# Nanobody edits against an erythromycin biosynthesis protein CIII-like domain

The target was the erythromycin biosynthesis protein CIII-like C-terminal domain-containing protein from Bacteroidota.

Target sequence (possibly a single domain): MPRADIYITNGGYGGTLLAIQHGLPMVAAGINEGKNEICARIGYFKLGIDLKTEKPTPQKIRMAVKNIFSNPEYKKNVEKLRNQFRQYNTNKLAADHILNLVEK

Starting nanobody (both chains numbered sequentially): QVQLVESGGGLVQAGDSLRLACAASGIISSIKSVGWFRQAPGKEREYIARIYLSIGMTYYADSVKGRYTISRDNAKNTAYLQMNSLKPEDTANYYCAADTRDRIGRGGFPDDYWGQGTQVTVSS

Structure prediction before any mutation:
Amino acid sequence: MPRADIYITNGGYGGTLLAIQHGLPMVAAGINEGKNEICARIGYFKLGIDLKTEKPTPQKIRMAVKNIFSNPEYKKNVEKLRNQFRQYNTNKLAADHILNLVEK
Amino acid sequence: QVQLVESGGGLVQAGDSLRLACAASGIISSIKSVGWFRQAPGKEREYIARIYLSIGMTYYADSVKGRYTISRDNAKNTAYLQMNSLKPEDTANYYCAADTRDRIGRGGFPDDYWGQGTQVTVSS
Repeated sequence: MPRADIYITNGGYGGTLLAIQHGLPMVAAGINEGKNEICARIGYFKLGIDLKTEKPTPQKIRMAVKNIFSNPEYKKNVEKLRNQFRQYNTNKLAADHILNLVEK
Repeated sequence: QVQLVESGGGLVQAGDSLRLACAASGIISSIKSVGWFRQAPGKEREYIARIYLSIGMTYYADSVKGRYTISRDNAKNTAYLQMNSLKPEDTANYYCAADTRDRIGRGGFPDDYWGQGTQVTVSS
């Protein structure tokens, strides 16, 4: 049975990297200190759902979790990225991959 | 630094109810979810329930779904496991555990903090 874990992140680099390394789709909620850029890319590349807020309500988090669990695309996308990281030093490439996914 | 203490275990008859408590102390603001596990003699530890404190979402294993209810009392920093319609198969040492990571899952976690356990014995 596939593990169905979801990571909740504020868009920090370390937490986002950890989630990808473990193949975890994300619920992202962060604005400050450049975190909105990472969160926006999480949403755009369907690695998870970007709630576009620093302070998500419990209801918004629950809805995002349900949506991710019902859509296998999120897990599939994160696992693809995890596999790419395994080819290289993940610390060096994690933010670059997220920010510089040129082909999509 | 989180300490967890279970209470409420005991000897009951099949069909009875029992409520377990998991009281937390220390740096309790770091706790994101509280899970319950049980281990019967000679068996692997079984993950049975979890509550996510910030969002109120719950999980139950199929073995207990419909019979057990997990809840919490924020004022007392305590999670509860209400166990109804108890069966001899529910006999086990029950542990609560706390996870400090911001994650949601339908399987068990390697939790960060564990209680010492409380024994529940259900006689037929």

Nothing was measured in the laboratory, and all structures and binding outcomes are computed predictions.

## R103I

R103, in CDR3 of the binder, was replaced by isoleucine. The starting design, which served as the first template, could not be placed reliably on the target, so R103 had no assignable contacts. Predicted binding improved, and the variant became the template. I103 rested against target D5. Although arginine could in principle pair with that aspartate, a compact nonpolar side chain apparently suited the site better.

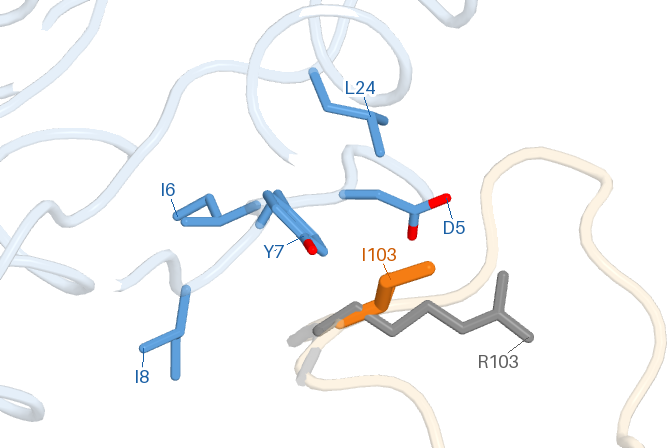
R103I near target D5, I6, Y7 and I8, with the old side chain gray, the new one orange and target residues blue. Throughout, dashed lines are the polar contacts of just the one model drawn; the text follows the consensus of the predictions, so the two can differ.

## D102N + G105S

Binder D102 had lain against target I8 and shared a backbone hydrogen bond with it, while G105 only grazed target A4 and D5. The variant's predicted binding was judged better than the template's, and both edits were carried forward. N102 kept the I8 contacts and added target Y7, and S105 hydrogen-bonded to the backbone of target R3. Binder R106 reached target F69, while G107 lost a backbone hydrogen bond to D5. Removing a charge beside nonpolar residues or adding the serine bond could each explain the gain.

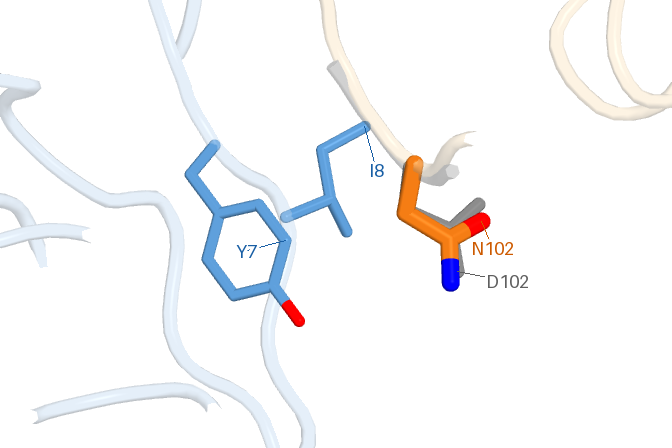
D102N beside target Y7 and I8.

## I103V + I104T

In the template, I103 touched target A4. I104 formed backbone hydrogen bonds with target D5 and I6, and its side chain sat among I8, V65 and F69. The modelled interaction lost much of its strength, and the edits were dropped. No reliable pose emerged. Polar threonine probably suited the hydrophobic patch poorly, although the valine may also have contributed.

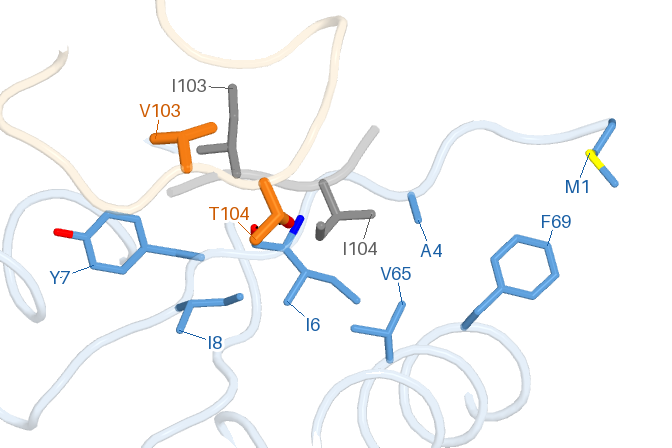
I103V + I104T with target A4, I6, I8, V65 and F69.

## I103K + G107S

These edits replaced I103, which contacted target A4, and G107, which brushed target R3. The variant was predicted to be a weaker binder than the template and was not kept. K103 formed a salt bridge with target D5, and S107 lay against R3. These added contacts did not explain the decline, which may reflect lost nonpolar packing or lost glycine flexibility.

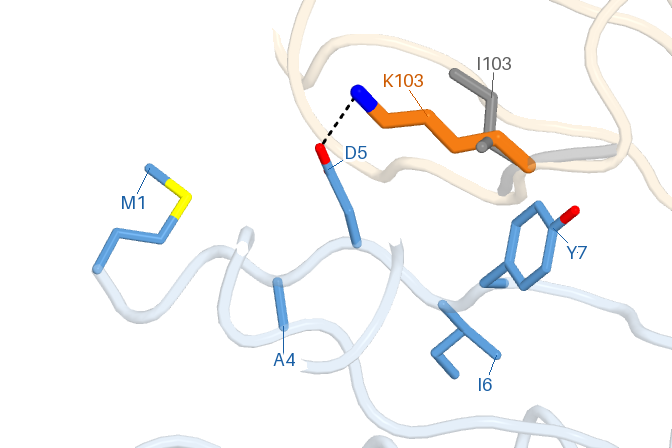
I103K near target M1, A4 and D5.

## I103W + S105Q

Larger residues replaced I103, next to target A4, and S105, which bonded to the target R3 backbone. Computed binding strength shrank sharply, so the template stayed. W103 touched target A4 and Y7, but Q105 lost the hydrogen bond and only skimmed R3, A4 and D5. Binder R106 gained packing against D5, while I104 lost target V65. Added bulk on either side may have shifted I104.

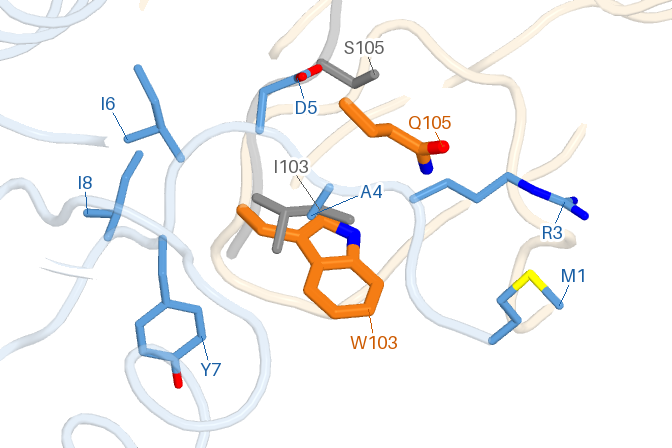
I103W + S105Q with target R3, A4, D5 and Y7.

## I55L + F109I

I55, in CDR2, contacted P58 and I61 of a target helix and made a backbone hydrogen bond to R62. F109, in CDR3, scarcely reached target R3. Predicted binding improved greatly, and this variant became the template. L55 kept the same partners, while I109 settled against R3. Binder Y59 gained contact with target F69, and binder I103 with target M1. The reshaped side chains probably let both loops seat more closely, but neither edit could be credited alone.

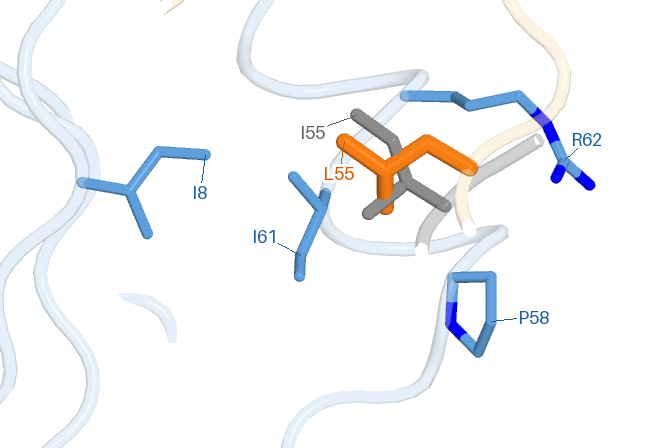
I55L beside target P58, I61 and R62.

## I104A

Alanine replaced I104, which bonded to the target D5 and I6 backbone and now nestled among I6, I8, V65 and F69. Modelled binding was judged far worse than the template's, and the edit was discarded. The variant had no dependable placement. Because alanine can make the same backbone bonds, this single edit suggested that the interface relied on the isoleucine side chain filling the hydrophobic patch.

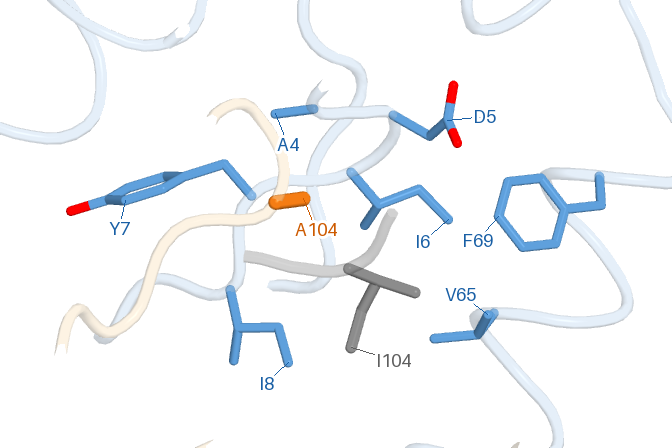
I104A, laid onto the template's pose, with target I6, I8, V65 and F69.

## I104W + G108W

Tryptophan replaced both I104, in the target's hydrophobic patch, and G108, which lightly touched target R3. The interaction was predicted to lose a great deal of strength, and the template was retained. No trustworthy complex was obtained. The indole ring may have been too large for the patch, or W108 may have distorted the loop.

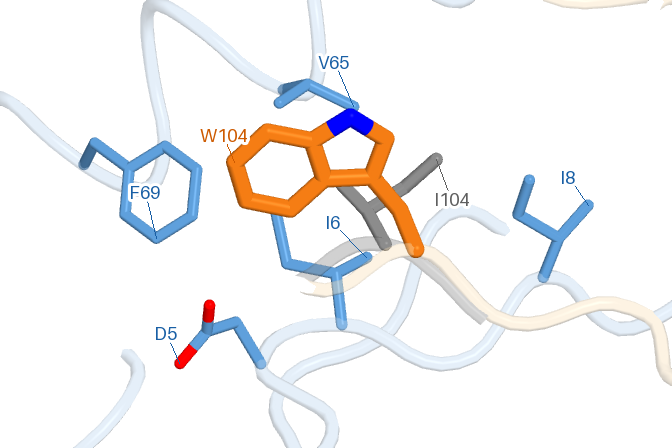
I104W among target I6, I8, V65 and F69.

## N102V + G108W

The G108 edit near target R3 was repeated alongside an edit to N102, which lay against target I8 and bonded to its backbone. This variant was a far weaker predicted binder and was set aside. V102 kept both I8 contacts and W108 leaned on R3, while binder I103 lost target M1. Such small contact changes did not account for so large a loss. Both G108W variants fared badly, but neither isolated that edit.

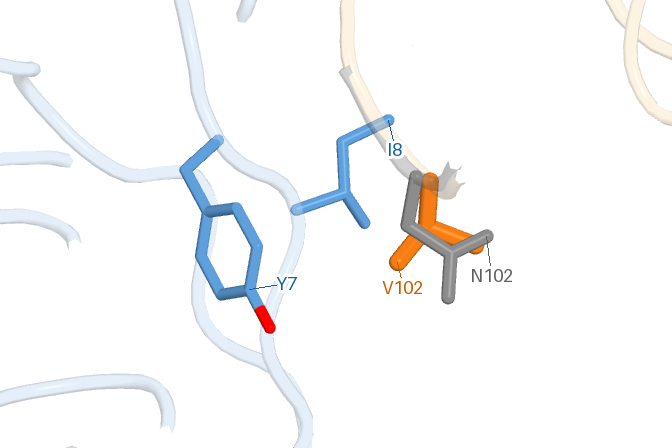
N102V beside target Y7 and I8.

## I104T + S105M

I104 had occupied the target's hydrophobic patch, and S105 had bonded to the target R3 backbone. Expected binding strength fell steeply, and neither edit was kept. As with the earlier I104T variant, the binding pose was uncertain. Threonine likely filled the patch poorly, and methionine lacked the hydroxyl needed for serine's bond.

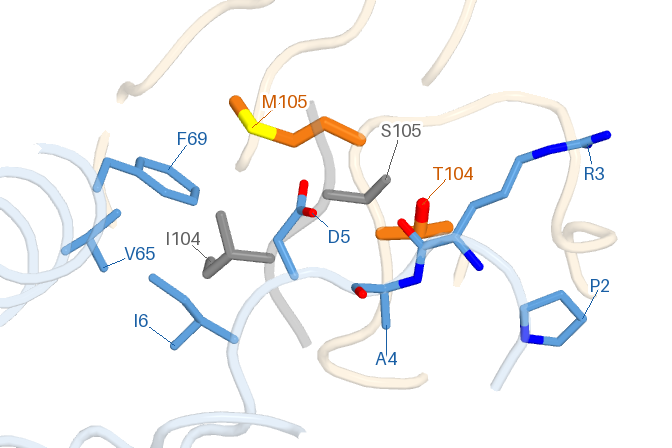
I104T + S105M, laid onto the template's pose, with target R3, I6, V65 and F69.

## I103L + I109V

Two conservative edits altered I103, which touched target M1 and A4, and I109, which touched target R3. Predicted binding deteriorated, leaving the template unchanged. L103 kept A4 but exchanged M1 for target Y7, and V109 still met R3. Side-chain shape or size, beyond hydrophobicity alone, seemed to matter at one or both positions.

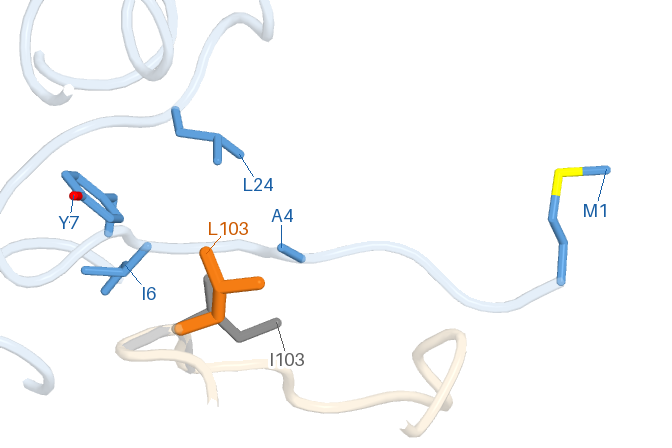
I103L near target M1, A4 and Y7.

## R106F + P110K

Binder R106 made a salt bridge and a backbone hydrogen bond with target D5 and lay against F69. P110 rested on target P2. The variant's computed binding was judged far worse, and it was dropped. It could not be positioned with confidence. Phenylalanine cannot form the salt bridge, and losing proline may have loosened the loop, so either edit could have been responsible.

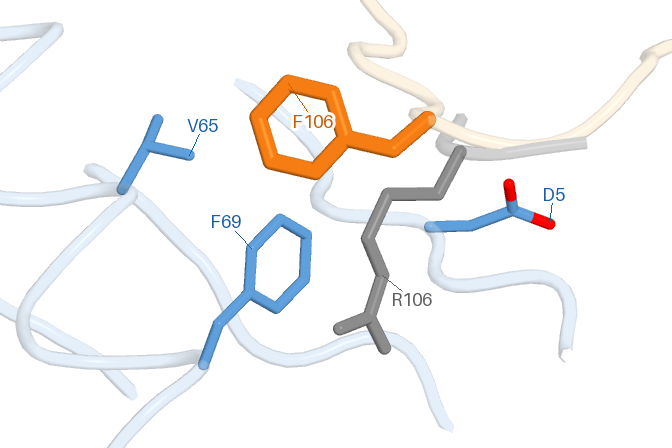
R106F with target D5, V65 and F69.

## L55N + R106K

L55 contacted target P58, I61 and R62, while R106 engaged target D5 and F69. The modelled interaction weakened greatly, and the template stood. N55 kept the same partners. K106 kept the backbone bond and the F69 contact but, despite its charge, lost the D5 salt bridge. Binder I103 also lost target M1. The missing salt bridge and a polar amide against nonpolar helix residues were both plausible causes.

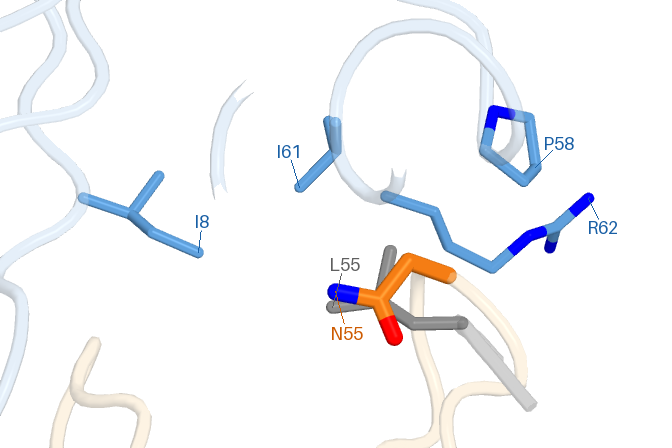
L55N beside target P58, I61 and R62.

## N102M + I104F

These edits replaced N102, the backbone partner of target I8, and I104, in the target's hydrophobic patch. The variant was predicted to be a much weaker binder and was not adopted. No well-defined pose was found. As with tryptophan, an aromatic ring may not have fitted at position 104, though an effect of M102 could not be excluded.

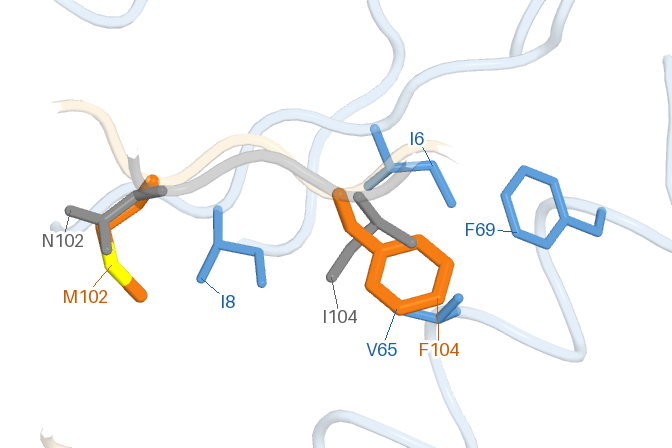
N102M + I104F with target I6, I8, V65 and F69.

## L55V + I103R

L55, against target P58 and I61, was shortened, and I103, against target M1 and A4, reverted to arginine. Predicted binding strength dropped sharply, and the edits were discarded. V55 kept its helix contacts, but R103 only grazed target I6, Y7 and I8. Binder Y59 lost target F69, and binder I104 lost its packing on target I6. The earlier benefit of R103I alone suggested that the reversion contributed, although valine may have added to the loss.

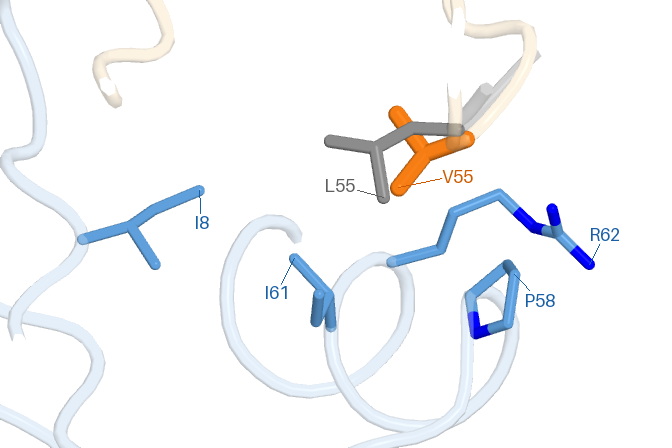
L55V beside target P58, I61 and R62.

## M57W + Y59M

In CDR2, M57 lay against target R62 and V65, and Y59 against target F69. Computed binding deteriorated greatly, and the template was kept. W57 added target K66 to its contacts, but M59 had no stable partner. Binder I103 lost target M1, and binder I104 lost its packing on target I6. Removing the aromatic contact or adding bulk at position 57 may have unsettled CDR3 as well.

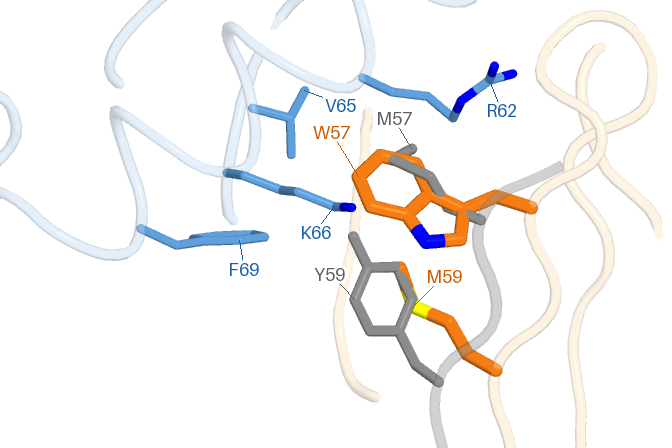
M57W + Y59M with target R62, V65, K66 and F69.

## Final design and target preferences

The best design carried I55L + D102N + R103I + G105S + F109I. It had a confidently modelled interface and was predicted to bind far better than the starting nanobody.

Final sequence: QVQLVESGGGLVQAGDSLRLACAASGIISSIKSVGWFRQAPGKEREYIARIYLSLGMTYYADSVKGRYTISRDNAKNTAYLQMNSLKPEDTANYYCAADTRNIISRGGIPDDYWGQGTQVTVSS

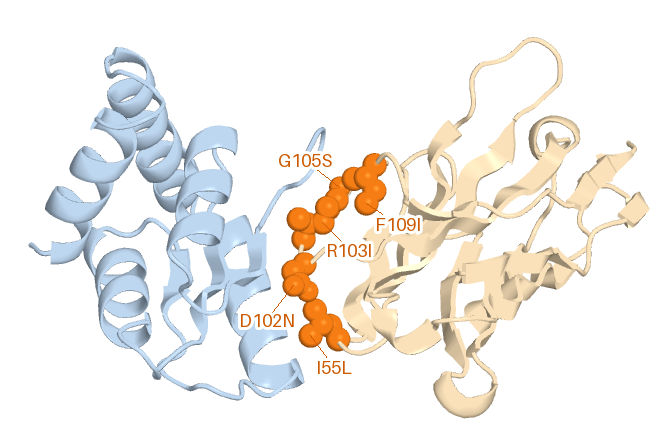
The final complex, with the target pale blue, the binder pale orange and side chains that differ from the start as orange spheres.

The predictions favored a CDR3 that pairs its backbone with target D5, I6 and I8 and sets I104 against I6, I8, V65 and F69. Around this anchor they favored neutral N102, nonpolar I103 against target M1 and A4, a small hydrogen-bonding S105 at target R3, and R106 bridging to target D5. I109 and P110 covered target R3 and P2. In CDR2, nonpolar L55 and M57 and aromatic Y59 lined the target helix from P58 to F69.

The predictions argued against small, polar or aromatic replacements for I104, positive charge at binder position 103, bulk at 105 or 108, and replacing R106 or Y59. Only R103I and I104A were tested alone, so the other preferences remain inferences from paired edits.